The target is a putative bacterial pterin-4-alpha-carbinolamine dehydratase.

Target sequence: MDAPSGWKEVDSALEREFSFAHFREAIAFVASVADLAEAENHHPDIEIRFARVTLRWSTHSAGGVTERDRELAARSAELA

Starting nanobody, numbered sequentially along the chain: QVKLEESGGGLVQAGGSLRLSCAASGRTSFIARYGWFRQTPGKERELVAAIRRFTGRTHYADSVKGRFTISRDNAKSTVYLQMNSLKPEDTAVYYCAARDVLVKADYWGPGTQVTVSS

Predicted starting complex, target first:
């Protein structure tokens, strides 16, 4: 399966950067992604640089990107 | 467990304006975007406008571009539709919708009637 729209596969993870107008909006987005990750018991790596957020989805036990990673990548992008 | 409730509909003369509101209550943390749809009898619901919750990015149907503006107030979990330069063709029931990414489904309000007379 190809990466969801807007995502790149980088070092065996799906990676995408999101930009926001304000820092607090970026933090609120991250909080919502965290809630989704907890509800699904599957967590991305998250990097915040001011109002830009980079998400990386992968499955360490599988050694890379799984269908679940593709699905959660798409769902987390809907939150942006 | 998200409830949507529209308000602000009514009767208005062509060329006039109305502002619709949609209040979301309940578990709103997974709402990714809001939309306004409209429906006339015998036709399918059509998308009028949509807005992404966090980025604020918008989309409009061609028939309403330049006349309608969608906006949201995340602190109040409320989305708005400012409708200007109304035409009789805009007469419809307007529905608020919210996309929930946890349950992967849309929630819908009961709708509010907008009637534009000539």
């Amino acid at each position: 399966m190809d990466a969801p729209s807007g995502w790149k596969e980088v070092d065996s993870a799906l990676e995408r950067e999101f930009s926001f107008a304000h820092f607090r909006e970026a933090i609120a987005f991250v909080a919502s992604v965290a809630d989704l990750a907890e509800a699904e018991n599957h967590h991305p790596d998250i990097e915040i640089r001011f109002a830009r957020v980079t998400l990386r989805w992968s499955t360490h036990s599988a050694g890379g990107v799984t269908e679940r990673d593709r699905e959660l990548a798409a769902r987390s992008a809907e939150l942006a | 467990q998200v409830k949507l409730e529209e308000s602000g509909g009514g009767l208005v003369q062509a060329g006039g304006s109305l502002r619709l509101s949609c209040a979301a209550s309940g578990r709103t943390s997974f709402i990714a975007r809001y939309g306004w749809f409209r429906q006339t009898p015998g036709k399918e619901r059509e998308l009028v406008a949509a807005i992404r919750r966090f980025t604020g990015r918008t989309h409009y149907a061609d028939s309403v571009k330049g006349r309608f503006t969608i906006s949201r107030d995340n602190a109040k979990s409320t989305v708005y539709l400012q409708m200007n330069s109304l035409k009789p063709e805009d007469t419809a029931v307007y529905y608020c919708a919210a996309r929930d990414v946890l349950v992967k489904a849309d929630y819908w309000g009961p709708g509010t009637q907008v009637t534009v007379s000539s």

All structures and effects on binding described here are computed predictions, and none has been tested by experiment.

## Step 1: S29N, F30Y and R33E

In the S29N, F30Y and R33E variant, the binder's predicted hold on the target is weaker. In the starting CDR1, Ser29 only grazes the target, Phe30 rests against target Asp35 and Leu36, and Arg33 forms a salt bridge with target Glu78. The variant has no reliable pose. Glu33 may repel the acid that arginine attracted, but the mutations cannot be judged separately. The starting sequence remains the working design.

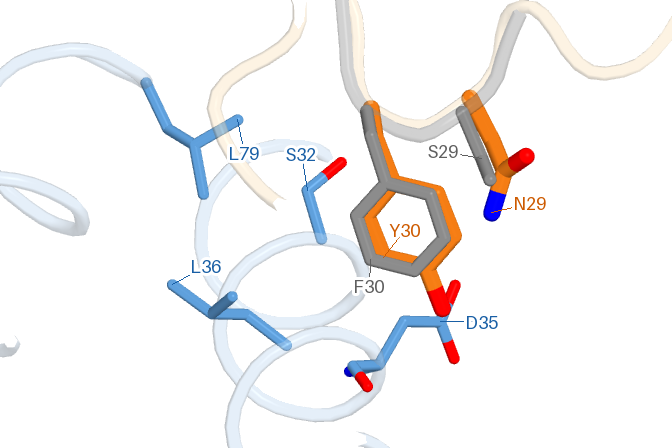
F30Y and S29N laid onto the earlier pose near target Ser32, Asp35, Leu36 and Leu79, with old side chains gray, new ones orange and target residues blue. Throughout, dashed lines are the polar contacts of just the one model drawn; the text follows the consensus of the predictions, so the two can differ.

## Step 2: I31L, R52N and V101N

The predicted consequence of I31L, R52N and V101N for complex formation is a loss. Binder Ile31 brushes target Leu79, Arg52 lies against target Ala80, and Val101 in CDR3 covers target Glu78 and Leu79 while its backbone hydrogen-bonds to target Arg75. A polar asparagine may suit that partly nonpolar site less than valine, though the variant cannot be placed well enough to tell. The mutations are dropped.

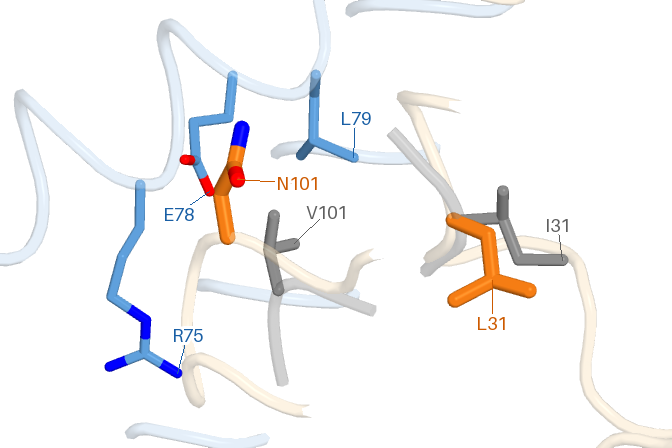
V101N and I31L laid onto the earlier pose, with target Arg75, Glu78 and Leu79.

## Step 3: S29T, F30L and R99Y

If the binder takes on S29T, F30L and R99Y, its engagement with the target is predicted to be enhanced. Thr29 turns a glancing contact into hydrogen bonds with target Asp35 and, through the backbone, Ser32. Leu30 keeps the packing against target Asp35 and Leu36, while Tyr99 in CDR3 gives up a salt bridge and hardly reaches target Glu78.

Elsewhere, binder Arg53 gains a hydrogen bond to target Ser32, and binder Val101 and Leu102 reach target Leu36 and Glu40, respectively, although binder Ala32 and Thr55 lose some contact. A closer fit along this target helix plausibly outweighs the losses. All three mutations enter the working design.

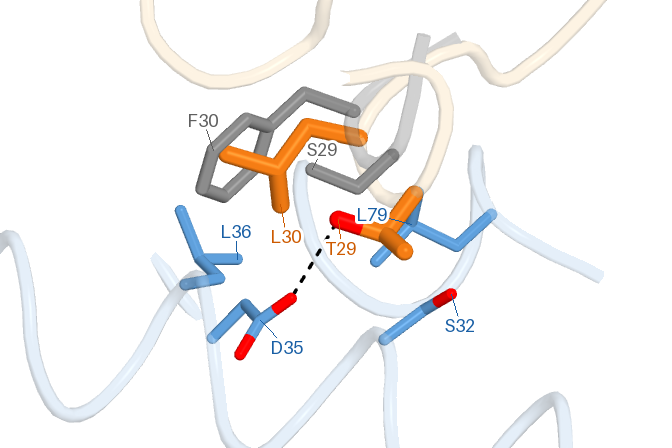
F30L and S29T beside target Ser32, Asp35, Leu36 and Leu79.

## Step 4: Y99N

In the Y99N variant, the binder's modeled hold is weaker. Tyr99 only skims target Glu78, and the asparagine variant has no dependable pose, so the contacts do not explain the loss. The ring might help support the shape of CDR3. Tyr99 stays.

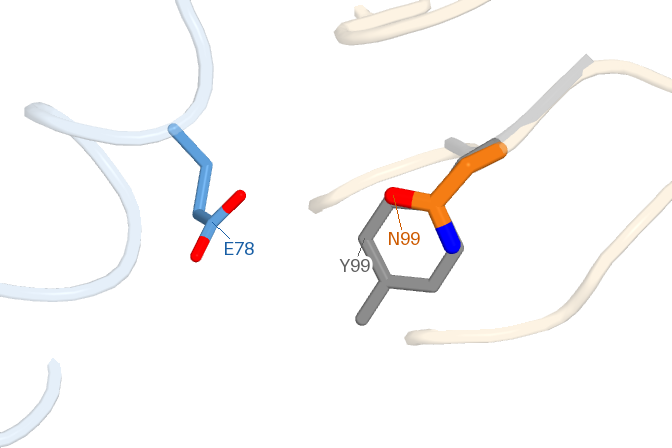
Y99N next to target Glu78.

## Step 5: K104R

K104R makes essentially no difference to predicted complex formation. Like lysine, arginine at this CDR3 position forms a salt bridge with target Glu71 and lies along target Arg75, although its charge sits close to that like-charged neighbor. The two long, basic side chains appear to do much the same job. The working design keeps Lys104.

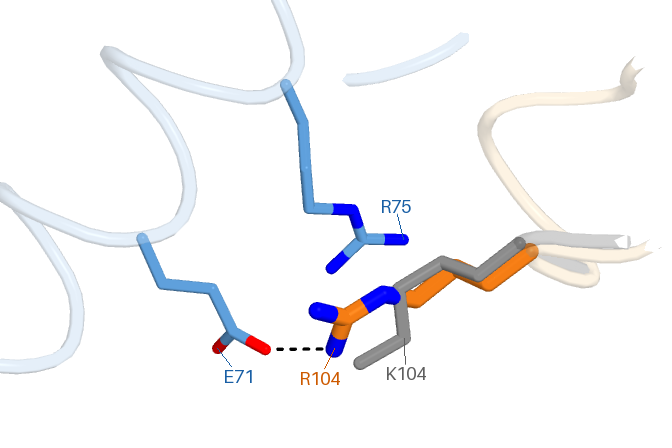
K104R with target Glu71 and Arg75.

## Step 6: L102W

If the binder takes on L102W, its engagement is expected to be impaired. Leu102 in CDR3 fits against target Ala39 and Glu40 and makes a backbone hydrogen bond to target Arg75. No trustworthy pose emerges with tryptophan, whose rigid ring system may be too bulky for this spot between helices. Leu102 is retained.

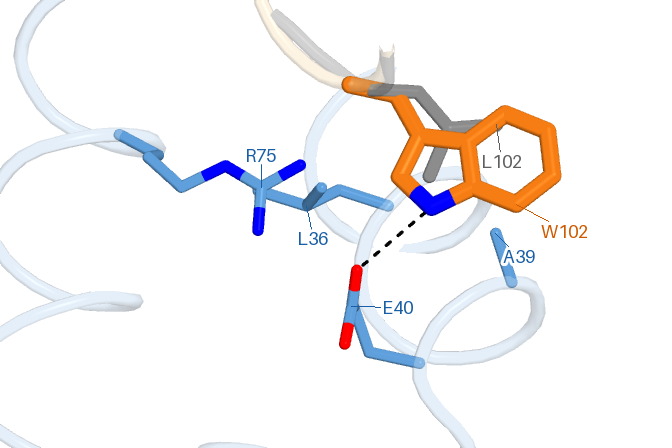
L102W among target Leu36, Ala39, Glu40 and Arg75.

## Step 7: L30I and A32R

In the L30I and A32R variant, the predicted hold is much weaker. In CDR1, Leu30 sits against target Asp35 and Leu36, and Ala32 against target Glu78. The variant's placement is uncertain. Arginine could in principle pair with that glutamate but may lack room where alanine fits, and isoleucine's branching near the backbone may also disturb packing. Neither mutation is kept.

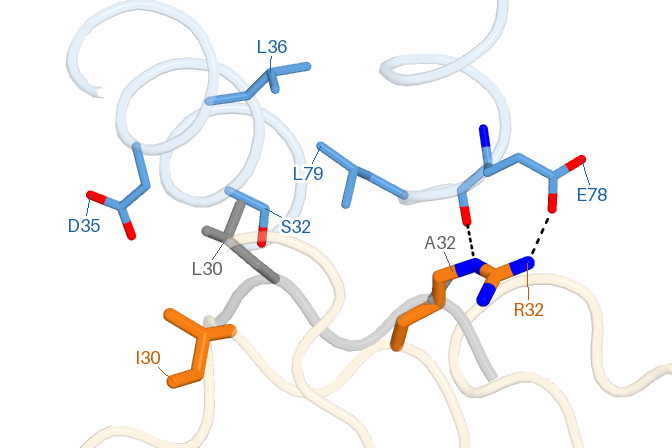
A32R and L30I with target Ser32, Asp35, Leu36, Glu78 and Leu79.

## Step 8: R52K and K104R

For R52K with K104R, the computed consequence for complex formation is a gain. Lys52 in CDR2 touches target Glu78 and Ala80 as lightly as arginine did, and Arg104 keeps the salt bridge to target Glu71 and the packing against Arg75. Binder Phe54 gains contact with target Ala80. Since K104R alone is neutral in step 5, the benefit probably comes from R52K or the combination, perhaps by letting CDR2 settle differently. Both mutations join the working design.

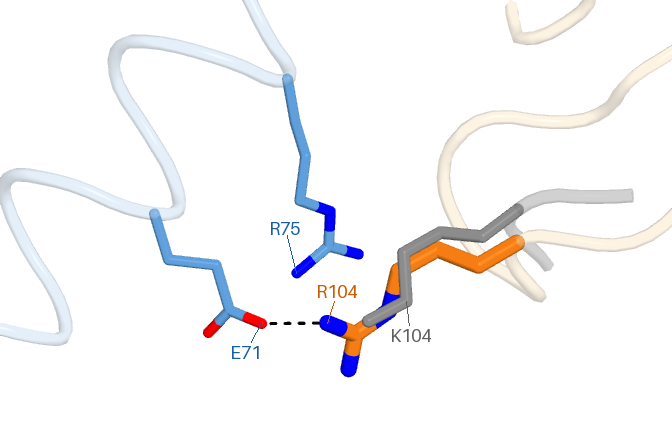
K104R beside target Glu71 and Arg75.

## Step 9: F54H and L102T

With F54H and L102T, the binder's engagement is predicted to be severely impaired. His54 in CDR2 keeps phenylalanine's contacts with target Ala28 and Ala80, adds target Phe29 and Ser32, and hydrogen-bonds to that serine. Thr102 retains the backbone bond to target Arg75 but loses leucine's packing against target Ala39 and Glu40, and binder Val101 leaves target Leu36. The new contacts apparently cannot make up for replacing two nonpolar side chains with more polar ones. The pair is discarded.

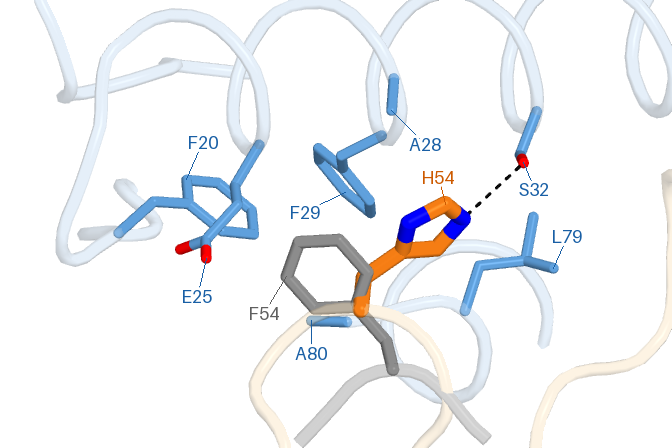
F54H with target Phe20, Glu25, Ala28, Phe29, Ser32, Leu79 and Ala80.

## Step 10: L30A and R53E

In the L30A and R53E variant, the modeled hold is far weaker. Ala30 makes a backbone hydrogen bond to target Ser32 but no longer covers target Asp35 and Leu36. In CDR2, Glu53 loses arginine's hydrogen bond to target Ser32 and finds no lasting partner. Binder Thr29, Phe54 and Leu102 also lose contacts, while binder Ala32 and Thr55 gain some. Lost packing and a charge reversal near an acidic helix could both contribute. The working design is unchanged.

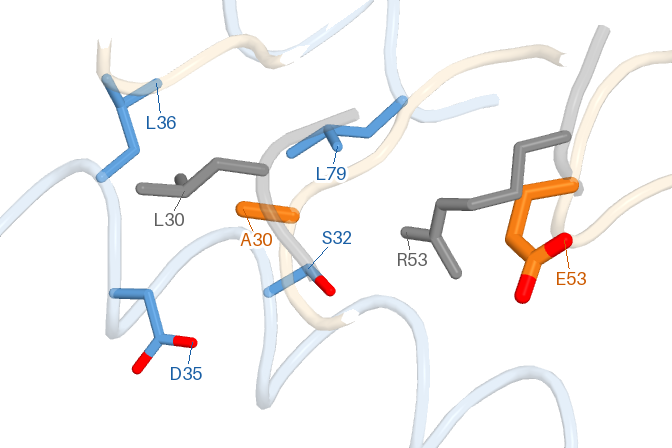
L30A and R53E near target Ser32, Asp35, Leu36 and Leu79.

## Step 11: F54K, T55F and R104K

F54K, T55F and R104K bring a large predicted loss in complex formation. Beforehand, binder Phe54 rests on target Ala28 and Ala80, Thr55 just reaches target Ala80, and Arg104 pairs with target Glu71. The variant has no reliable pose. Lysine and arginine behave alike at 104 in step 5, so suspicion falls on CDR2, where a charge enters a largely nonpolar patch beside a bulky new ring. None is carried forward.

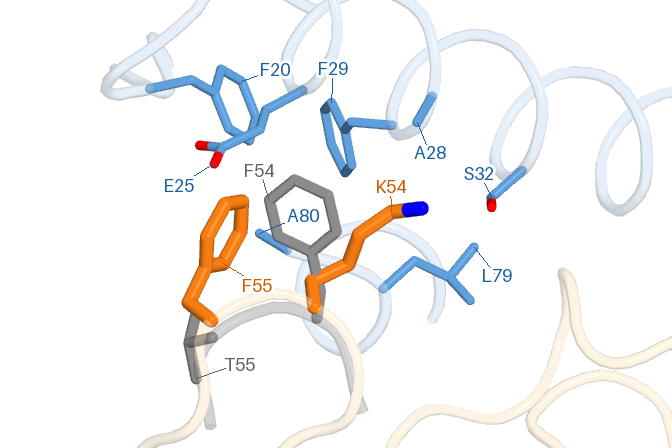
F54K and T55F with target Phe20, Glu25, Ala28, Phe29, Ser32, Leu79 and Ala80.

## Step 12: R27Y and I31V

If the binder takes on R27Y and I31V, its engagement is expected to be impaired. In CDR1, Tyr27 hydrogen-bonds to target Asp35 where arginine lay against it, and Val31 stays as marginal to target Leu79 as isoleucine. Binder Phe54 loses target Ala80, while binder Ala32 and Thr55 gain contacts. Removing a positive charge beside the aspartate may be the cost, but the contacts give no clear answer. Both mutations are dropped.

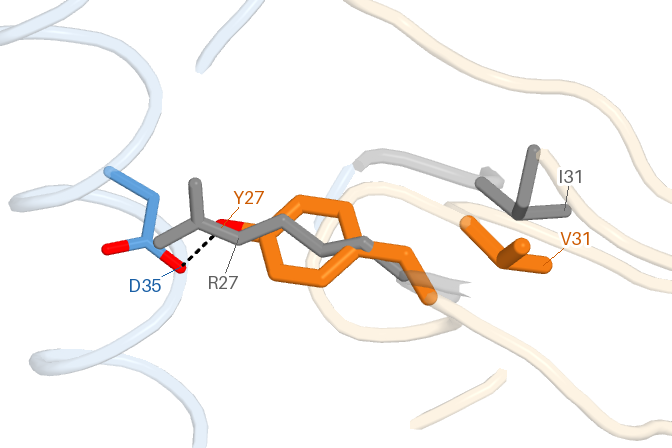
R27Y and I31V with target Asp35.

## Step 13: L30H

In the L30H variant, the predicted hold is much weaker, and the binder cannot be placed with confidence. This single mutation isolates the side chain that lies against target Asp35 and Leu36. Both phenylalanine and leucine can make that contact, which suggests that histidine's polarity is more of a problem than its ring. Leu30 stays.

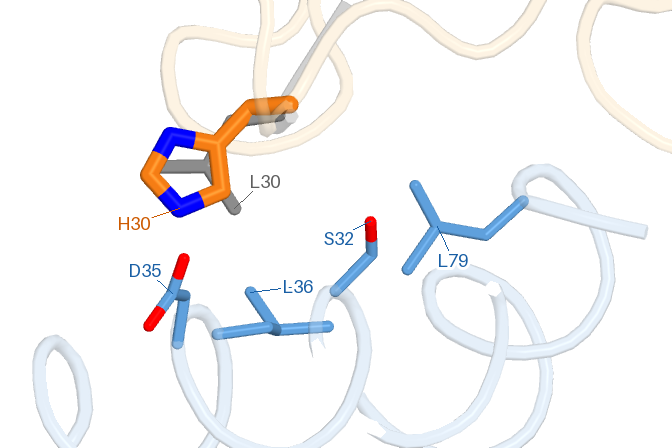
L30H beside target Ser32, Asp35, Leu36 and Leu79.

## Step 14: F54H and Y99R

The modeled consequence of F54H and Y99R for complex formation is a loss. His54 keeps target Ala28, trades Ala80 for Phe29 and Ser32, and again hydrogen-bonds to the serine. Arg99 restores the salt bridge to target Glu78. Binder Thr55 gains contact with target Ala80, but Val101 again leaves target Leu36. The added polar bonds may not repay the cost of stripping water from these groups. Neither mutation is adopted.

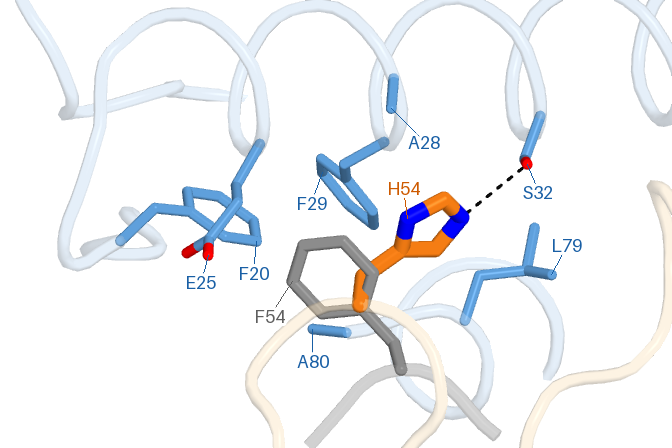
F54H among target Phe20, Glu25, Ala28, Phe29, Ser32, Leu79 and Ala80.

## Step 15: F54I

If the binder takes on F54I, its engagement is predicted to be greatly enhanced. Where phenylalanine touched target Ala28 and Ala80, isoleucine nestles against Glu25, Ala28 and Phe29 on the target helix. Binder Thr55 now reaches target Phe20, binder Arg33 forms a salt bridge with target Glu78, and binder Lys52 hydrogen-bonds to that glutamate's backbone. A compact, branched, nonpolar side chain seems to fit this patch and let its neighbors close in. Ile54 enters the working design.

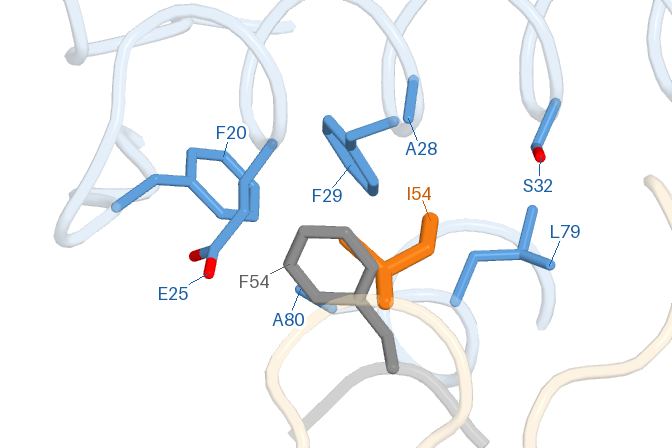
F54I with target Phe20, Glu25, Ala28, Phe29, Ser32, Leu79 and Ala80.

## Step 16: R57K and R104Y

In the R57K and R104Y variant, the computed hold is weaker. Lys57 in CDR2 loses arginine's faint contact with target Ala80. Tyr104 still lies along target Arg75 and removes the nearby like charge, and Arg104 no longer has a salt bridge to lose in the working design. The contacts therefore explain little, though reduced positive charge near target Glu71 may matter. Both arginines stay.

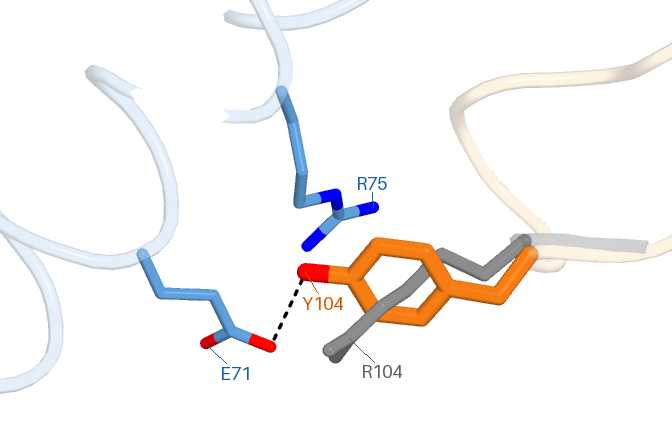
R104Y beside target Glu71 and Arg75.

## Step 17: L30R, I54Y and Y99F

For L30R, I54Y and Y99F, the predicted consequence is a large loss, with no dependable pose. Arginine puts a charge where Leu30 meets target Asp35 and Leu36, and tyrosine returns a large ring to where Ile54 fits target Glu25, Ala28 and Phe29. Phe99 removes the hydroxyl from a residue that scarcely meets target Glu78. The first two look the likelier causes, though none is isolated. The working design is kept.

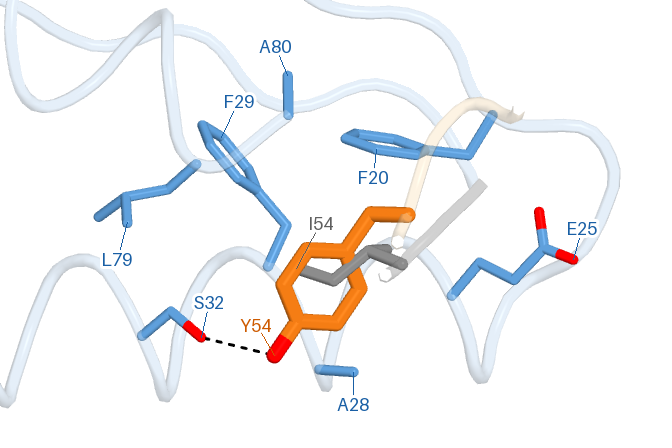
I54Y with target Phe20, Glu25, Ala28, Phe29, Ser32, Leu79 and Ala80.

## The resulting design and what the target favors

The best design carries S29T, F30L, R52K, F54I, R99Y and K104R, from steps 3, 8 and 15. It is predicted to bind far better than the starting nanobody, and its interface is modeled with confidence.

Final sequence: QVKLEESGGGLVQAGGSLRLSCAASGRTTLIARYGWFRQTPGKERELVAAIKRITGRTHYADSVKGRFTISRDNAKSTVYLQMNSLKPEDTAVYYCAAYDVLVRADYWGPGTQVTVSS

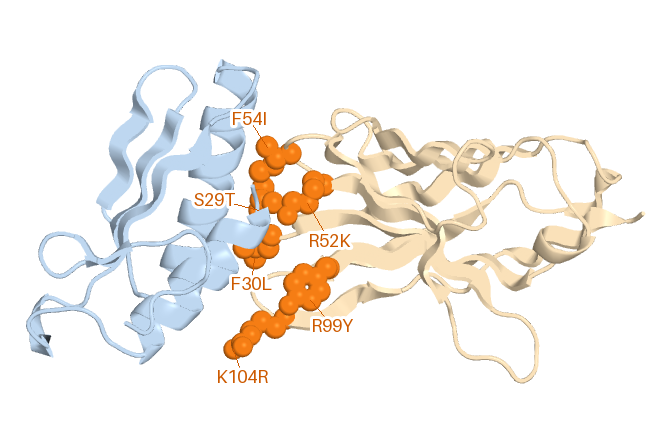
The whole final complex, with the target pale blue, the binder pale orange and side chains that differ from the start as orange spheres.

The predictions favor medium-sized aliphatic side chains against the target's helices. Binder Ile54 fits target Glu25, Ala28 and Phe29, binder Leu30 covers target Asp35 and Leu36, and binder Leu102 meets target Ala39 and Glu40. Single mutations support each of these choices. Binder Val101 and the small Ala32 extend the packing over target Leu79, though the evidence for them comes only from combined mutations.

Around this core, the favored design places polar and basic groups. Binder Thr29 and Arg53 hydrogen-bond to target Ser32, binder Arg27 and Thr29 engage target Asp35, and binder Arg33 and Lys52 engage target Glu78. Lysine and arginine fare alike at binder position 104 when compared directly, and tyrosine is preferred to asparagine at 99 despite little contact.

The predictions argue against histidine at binder position 30 and tryptophan at 102, and strongly prefer isoleucine to phenylalanine at 54. Less directly, they disfavor polar or charged residues in the nonpolar core, bulk at binder position 32, and acids at 33 or 53. An added hydrogen bond or salt bridge is no assurance of better predicted binding, especially where nonpolar packing is given up for it.